# A minibinder against a Lactobacillaceae helix-turn-helix protein

The target was a helix-turn-helix domain-containing protein from Lactobacillaceae, and the starting design was an 86-residue minibinder. All structures and effects on binding described here were computed, and none was tested experimentally.

Target sequence: LNRDIFICVERKGGDQMIQLTIENARKRVANSQSRMASMLGISTSAYQKYENYERFFRIDKAAQFSVLTGVPFENINFLGQSTIKSYKTDELRPA

Starting design: DKEIAKLYLKQILNNAKKISKKQLKYGLFSIIAYLMGRPEFIDEEDFFSEDEKLQKGFNLVEKFASNGRDKESVEKFKKEAEKLLQ

Modelled complex:
């Protein structure tokens, strides 16, 4: 159902918070993981762990990632494991 | 900035039962180290610091991650973390 395109996360009172995966946020501005890693000033290996949800972003790098991708911080799913199966019915997908 | 820390903390704590103990510790300690001006510390191989405040932050996260992650425990952690960071 939900893919790597975005993850719909129900928050506080059923807020309509649409979240992108790290990969999809990256793809808005960088064609490769190595390019995004370079933009963040980290190794490609370190970035791959973040994008694969093997390690949570260090918060300063997460903030930089949000700025670089142009995706608001609250609209990026940094956890991955909260891909929502209990999202509300009729949850809108941006496309 | 403090708002980013709040947003990240909210995301992590809302999913505390869904993530592994290791991930929970890493995420929470990253936030605490950041708020104490030491964001790079989390990239080190151990979590020991002569900085008493930073070490207290790690111990708080360890205690929370090792115990229940129910609503009461989450609220206690938030309160204790806020006190530590004042």
């Amino acid at each position: 159902l939900n893919r790597d395109i975005f993850i719909c996360v129900e928050r506080k009172g059923g807020d309509q918070m649409i979240q992108l995966t790290i990969e999809n946020a990256r793809k808005r501005v960088a064609n490769s993981q190595s390019r995004m890693a370079s933009m963040l000033g980290i190794s490609t290996s370190a970035y791959q762990k973040y994008e694969n949800y093997e390690r949570f972003f260090r918060i300063d790098k997460a903030a930089q990632f949000s700025v670089l991708t142009g995706v608001p911080f609250e609209n990026i799913n940094f956890l991955g494991q909260s891909t929502i199966k209990s999202y509300k019915t009729d949850e809108l997908r941006p496309a | 900035d403090k708002e980013i820390a709040k947003l990240y903390l909210k995301q992590i704590l809302n999913n505390a039962k869904k993530i592994s103990k290791k991930q929970l510790k890493y995420g929470l300690f990253s936030i605490i180290a950041y708020l104490m001006g030491r964001p790079e510390f989390i990239d080190e191989e151990d979590f020991f610091s002569e900085d008493e405040k930073l070490q207290k932050g790690f111990n708080l996260v360890e205690k929370f991650a090792s115990n229940g992650r129910d609503k009461e425990s989450v609220e206690k952690f938030k309160k204790e973390a806020e006190k530590l960071l004042q």

The binder met the target with its first two helices and nearby loops. On helix 1, Ile4, Leu7 and Tyr8 lay against target Phe73. Tyr8 hydrogen-bonded to the backbone of target Phe57, and Gln11 to that of target Ile76 and Phe78.

Loop residue Ile19 joined Gln23 and Tyr26 of helix 2 around target Phe56. Further along that helix, Ser30 and Tyr34 met target Ile59, while Asp43, in the following loop, formed a salt bridge with target Arg58. Throughout, residues not identified as the target's belong to the binder.

## Variant 1

With Ala5→Asn, Gln11→Arg and Ile42→Lys, the complex was predicted to be far less stable. No reliable pose emerged to explain why. Arginine may have fitted poorly where Gln11 had bonded to the target backbone, and Lys42 may have been repelled by target Arg58. The starting design remained the running best.

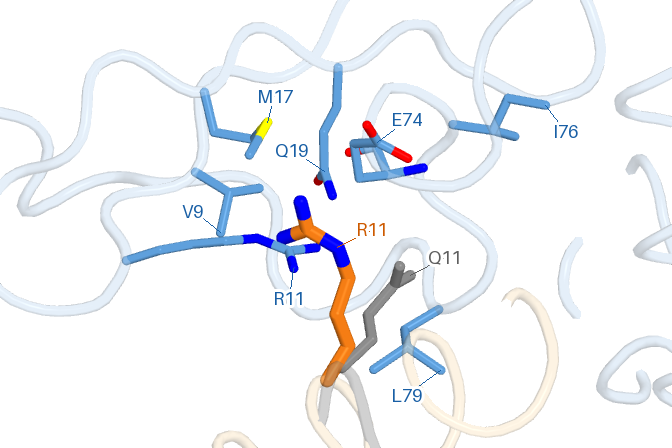
Gln11→Arg is laid onto the earlier pose near target Glu74, Ile76 and Leu79, with the old side chain gray, the new one orange and target residues blue. Only one of the repeated predictions is pictured each time, with dashes for its possible hydrogen bonds; a bond that most other predictions lack is treated as absent in the text.

## Variant 2

The variant carrying Gln11→Leu and Ser30→Tyr was expected to bind much less avidly than the running best. Again its placement was uncertain. Leucine's side chain cannot form glutamine's hydrogen bonds, and tyrosine may have been too bulky beside target Ile59. Neither replacement was kept.

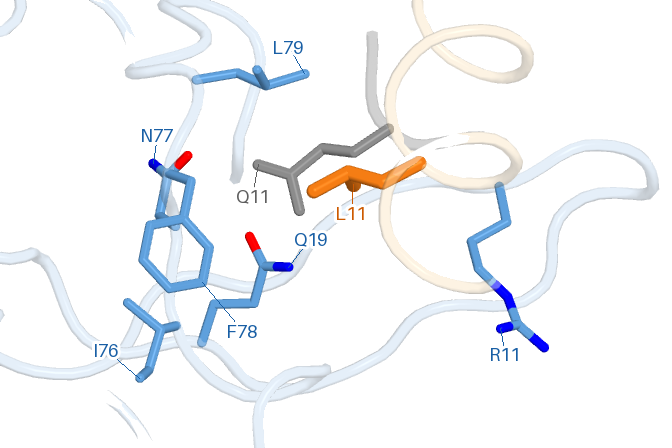
Gln11→Leu is shown with target Ile76, Asn77, Phe78 and Leu79.

## Variant 3

Ile12→Val, Gly27→Leu and Tyr34→Trp together were predicted to improve binding. Val12 settled against target Leu79 and Leu27 against target Phe56, which their predecessors had only grazed. Trp34 still covered target Ile59 and Asp60, while Tyr26 moved from target Arg55 and Phe56 to target Arg58. Fuller burial of nonpolar surface was a plausible explanation, though no replacement could be credited alone. This became the running best.

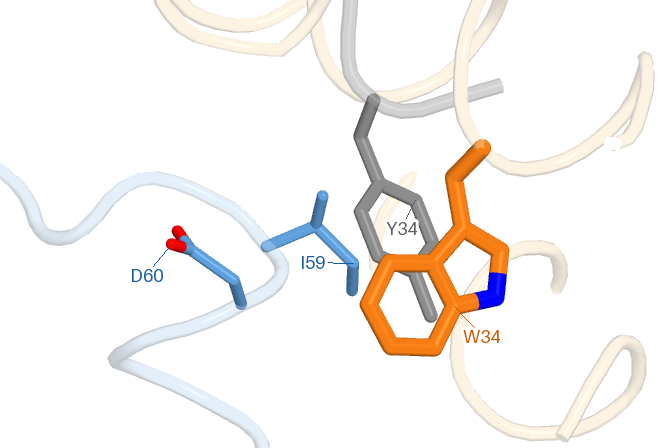
Tyr34→Trp is shown with target Ile59 and Asp60.

## Variant 4

There was reason to expect that Ser30→Asn and Ile42→Val made binding stronger. Asn30 rested on target Arg58, as serine by then did. Val42 gave up isoleucine's backbone hydrogen bond to that arginine and its packing, but Phe41 came to lie across target Arg58, Ile59 and Asp60. Asp43 also escaped the like charge of target Asp60. This rearrangement of the loop may have supplied the gain, and the variant became the running best.

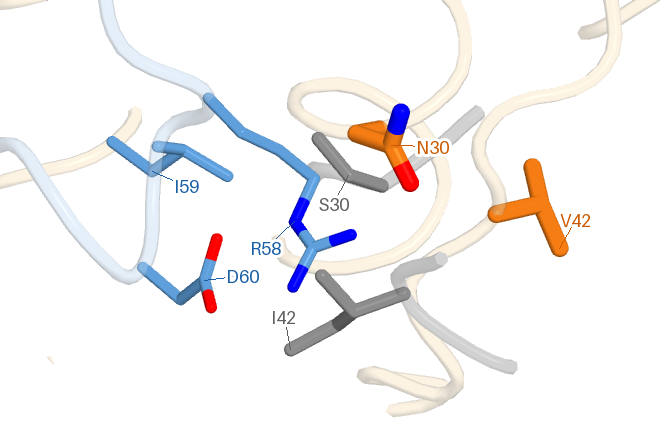
Ile42→Val and Ser30→Asn are shown with target Arg58, Ile59 and Asp60.

## Variant 5

Introducing Leu7→Ile, Gln23→Glu and Ile31→Met lowered the predicted affinity. Positions 7 and 23 kept their partners, and Met31 reached target Ile59. However, Tyr8 lost target Phe78 and Val12 lost target Leu79, suggesting a poorer seat for helix 1. The variant was discarded.

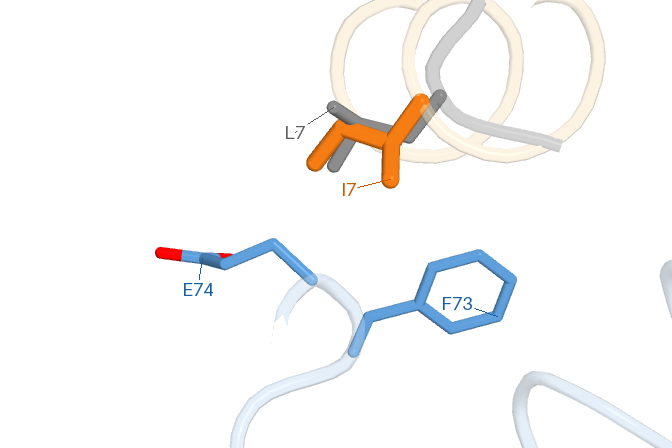
Leu7→Ile is shown with target Phe73 and Glu74.

## Variant 6

In the model, Leu7→Trp, Tyr8→Leu and Leu27→Phe appeared to leave the binder far worse at binding. It adopted a different pose, with Trp7 on target Ala63 and Phe27 displaced from target Phe56 to target Ile59, Phe73 and Phe78. Leu8 lacked tyrosine's hydrogen bond to the target backbone, which may have helped orient the binder. None was retained.

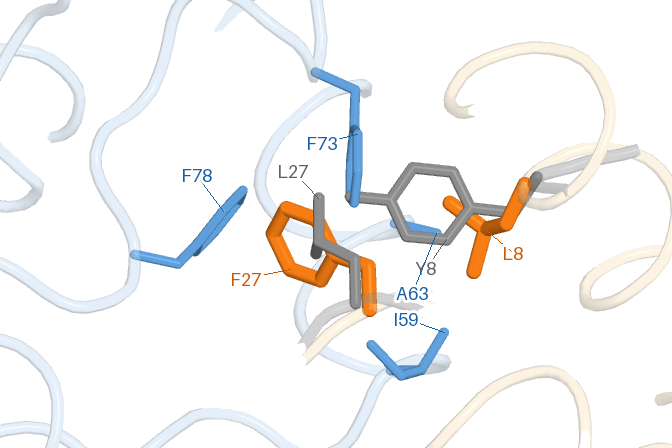
Tyr8→Leu and Leu27→Phe are shown with target Ile59, Ala63, Phe73 and Phe78, the old binder laid onto the new pose.

## Variant 7

With Pro39→Ile and Lys76→Glu, the complex was predicted to be about as stable as before. Neither position, in the loop and helix 4 respectively, held a lasting target contact before or after. Lys18 lost its contact with target Gln81, apparently at little cost. The running best stood.

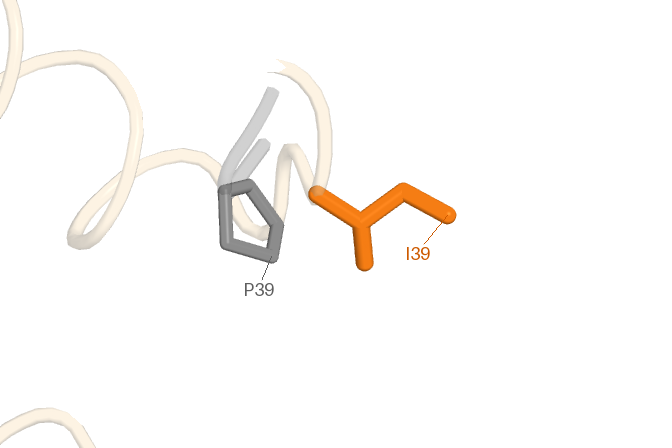
Pro39→Ile is shown with no target residue close enough to draw.

## Variant 8

The variant carrying Leu7→Lys, Asn14→Glu and Leu27→His was expected to bind far less avidly. Lys7 added a salt bridge with target Glu74, while Glu14 lost asparagine's faint contact with the target. His27 still met target Phe56. The cost of placing polar groups against target Phe56 and Phe73 may have outweighed the new charge pair. The variant was dropped.

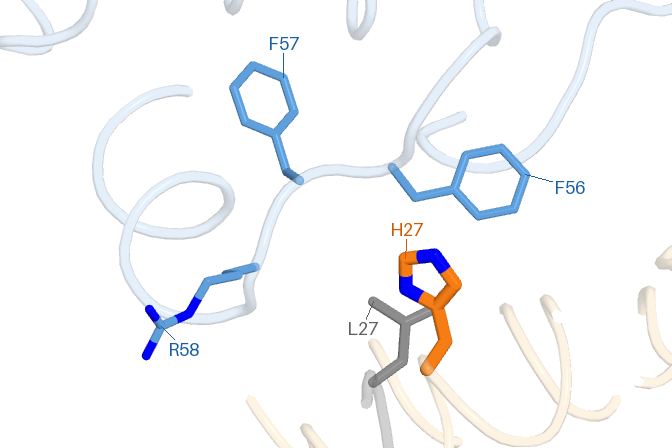
Leu27→His is shown with target Phe56, Phe57 and Arg58.

## Variant 9

Tyr26→Phe and Val42→Ile made little difference to predicted binding. Phe26 lay on target Arg58 as tyrosine had, suggesting that the hydroxyl was dispensable. Ile42 made no persistent contact where valine had made only a marginal one. The running best was unchanged.

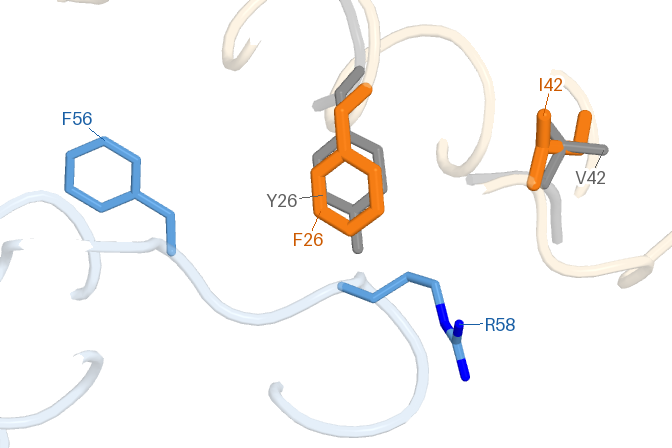
Tyr26→Phe and Val42→Ile are shown with target Phe56 and Arg58.

## Variant 10

There was reason to expect that Gln11→Val and Gln23→Asp made binding weaker. Asp23 stayed on target Phe56, although Ile19 lost it. Val11 touched target Leu79 but could not reproduce the hydrogen bonds to the backbone of target Ile76 and Phe78, a likely cost. Both replacements were set aside.

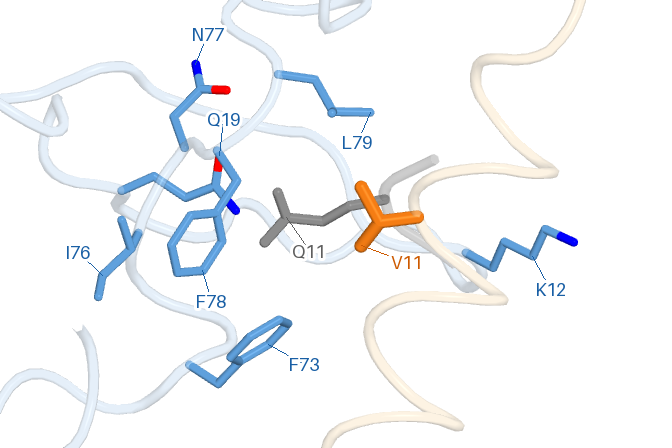
Gln11→Val is shown with target Ile76, Phe78 and Leu79.

## Variant 11

Introducing Ile4→Tyr and Leu27→Met left the predicted affinity about the same. Tyr4 preserved the contacts with target Ala63 and Phe73, and Met27 that with target Phe56. Methionine, flexible and nonpolar, seemed a reasonable stand-in for leucine. Neither was adopted.

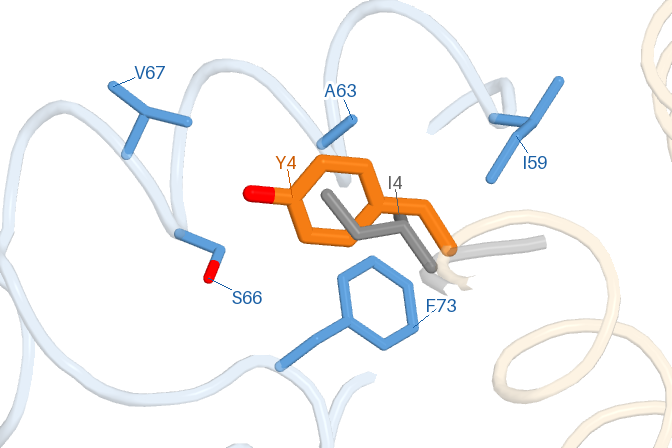
Ile4→Tyr is shown with target Ile59, Ala63 and Phe73.

## Variant 12

In the model, Ile4→Leu and Ile31→Val appeared to leave the binder worse at binding. Val31 engaged target Ile59 more fully, but Leu4 lost target Ala63 and Val12 lost target Leu79. Lys10 also approached target Arg11, a potentially repulsive pairing. The running best stayed in place.

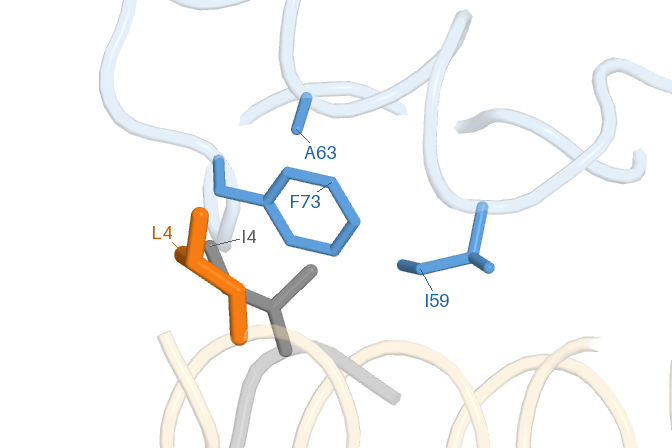
Ile4→Leu is shown with target Ile59, Ala63 and Phe73.

## Variant 13

With Ile4→Leu and Gln23→Gly, the complex was predicted to be less stable. This time Leu4 kept isoleucine's partners, but Gly23 scarcely reached target Phe56. The pose shifted, and Phe41 left target Arg58 and Ile59. Glycine, which lacks a side chain and tends to destabilize helices, may have contributed. The variant was not kept.

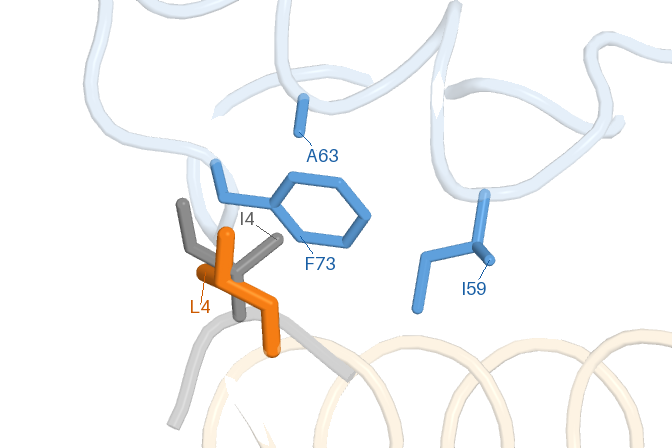
Ile4→Leu is shown beside target Ile59, Ala63 and Phe73.

## Variant 14

The variant carrying Ile19→Val and Leu27→Ile was expected to bind less avidly than the running best. Both residues still touched target Phe56, but the binder shifted. Asn30 gained a hydrogen bond to the backbone of target Ile59, while Tyr8 lost target Ala62 and Phe41 lost target Arg58. Side-chain shape around target Phe56 thus seemed to matter. Neither replacement went forward.

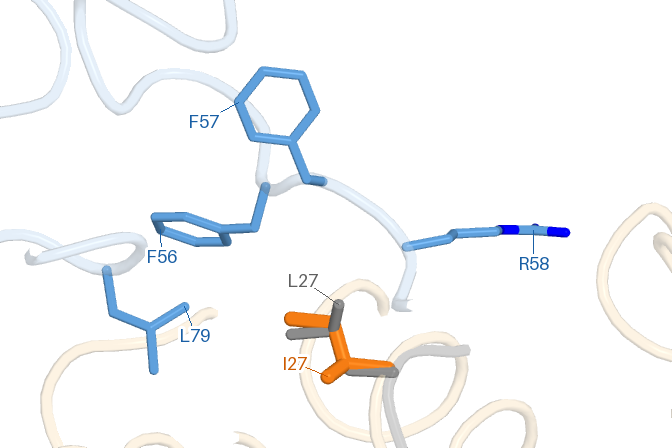
Leu27→Ile is shown with target Phe56, Phe57 and Arg58.

## Variant 15

Ile19→Gln, Gln23→Leu and Phe41→Asn were predicted to impair binding severely. The pose shifted, and Gln19 left target Phe56, although Leu23 stayed on it. Asn41 traded the ring's broad packing for a hydrogen bond to target Arg58. Losing nonpolar contact in separate regions was a plausible cause. The variant was discarded.

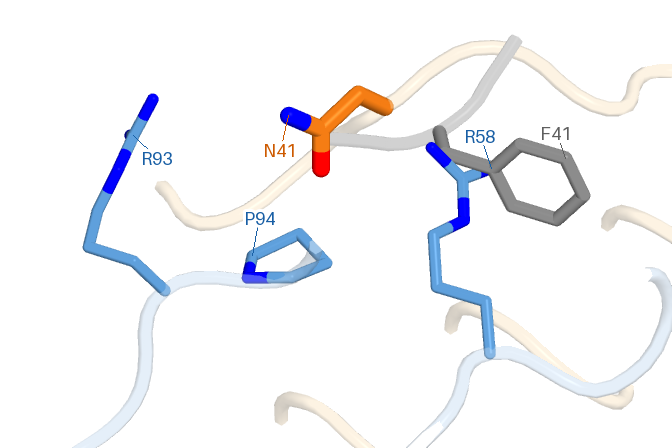
Phe41→Asn is shown with target Arg58, Arg93 and Pro94, the old binder laid onto the new pose.

## Variant 16

There was reason to expect that Glu40→Asp, Phe41→Glu and Glu50→Gln made binding weaker. Loop positions 40 and 50 had no lasting target contact in either form. Glu41 lost all the ring's packing and formed no salt bridge with target Arg58, making it the likeliest cause. The running best was retained.

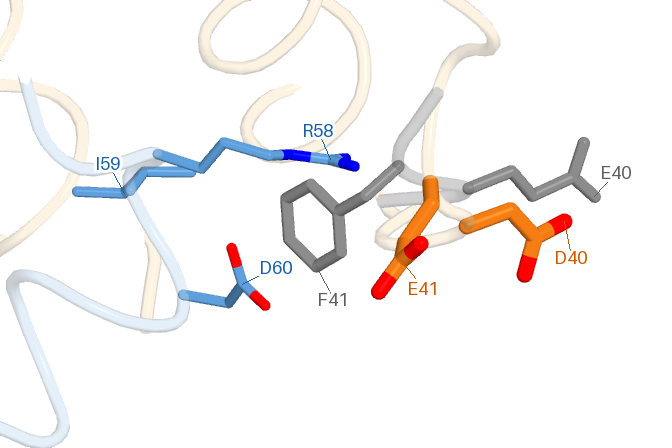
Phe41→Glu and Glu40→Asp are shown with target Arg58, Ile59 and Asp60.

## Variant 17

Introducing Gln11→Phe and Ile31→Val lowered the predicted affinity. Val31 again engaged target Ile59. Phe11 lay against target Phe73, abandoning glutamine's hydrogen bonds and its packing on target Phe78 and Leu79. An aromatic contact seemed a poor exchange for satisfying the target's polar backbone. The variant was dropped.

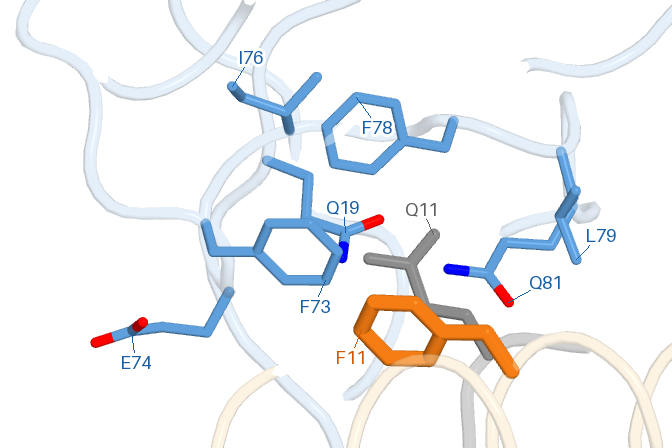
Gln11→Phe is shown with target Phe73, Ile76, Phe78 and Leu79.

## Variant 18

In the model, Leu7→Met, Tyr8→Phe and Asn30→Glu appeared to leave the binder worse at binding. Met7 kept leucine's partners, and Glu30 formed a salt bridge with target Arg58. Phe8, lacking the hydroxyl, lost the hydrogen bond to the backbone of target Phe57, while Leu27 lost target Phe56. These losses may have outweighed the salt bridge, and none of the replacements was kept.

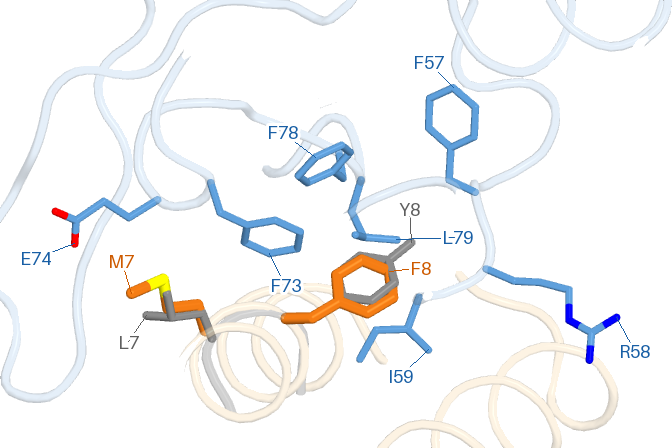
Tyr8→Phe and Leu7→Met are shown with target Phe57, Ile59, Phe73 and Phe78.

## The final design

The best design overall was variant 4, combining Ile12→Val, Gly27→Leu, Ser30→Asn, Tyr34→Trp and Ile42→Val. Its interface was modelled with confidence, and it was predicted to bind far better than the start.

Final design: DKEIAKLYLKQVLNNAKKISKKQLKYLLFNIIAWLMGRPEFVDEEDFFSEDEKLQKGFNLVEKFASNGRDKESVEKFKKEAEKLLQ

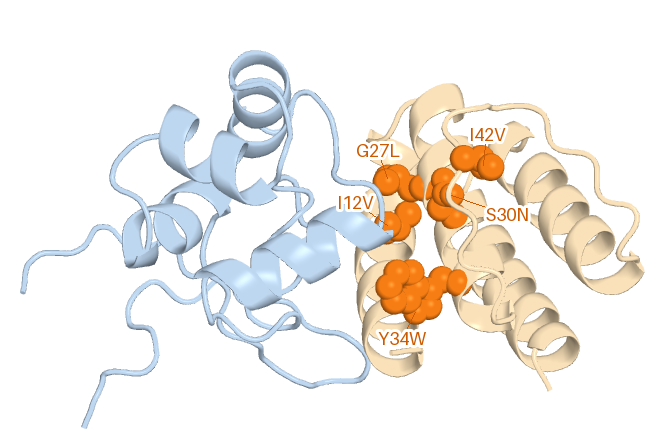
The final complex is shown with the target pale blue, the binder pale orange and the side chains that differ from the start as orange spheres.

## What the predictions favored

Because replacements always came in groups, preferences at single positions remained inferences. On helix 1, the predictions favored Tyr8 and Gln11, which combined packing with hydrogen bonds to the target backbone. Every variant replacing either fared worse. Around them, nonpolar side chains suited the target: isoleucine or tyrosine at position 4 and leucine at 7 against target Phe73, and valine at 12 against target Leu79.

Target Phe56 was best served by Ile19, Gln23 and leucine or methionine at 27. The stretch from target Arg58 to Asp60 favored an aromatic ring at 26, Asn30, Trp34 and Phe41, with Asp43 supplying a salt bridge.

The predictions argued against polar residues at 19, 27 or 41, against changing Ile31, and against gaining a salt bridge at the expense of existing packing or hydrogen bonds to the target backbone.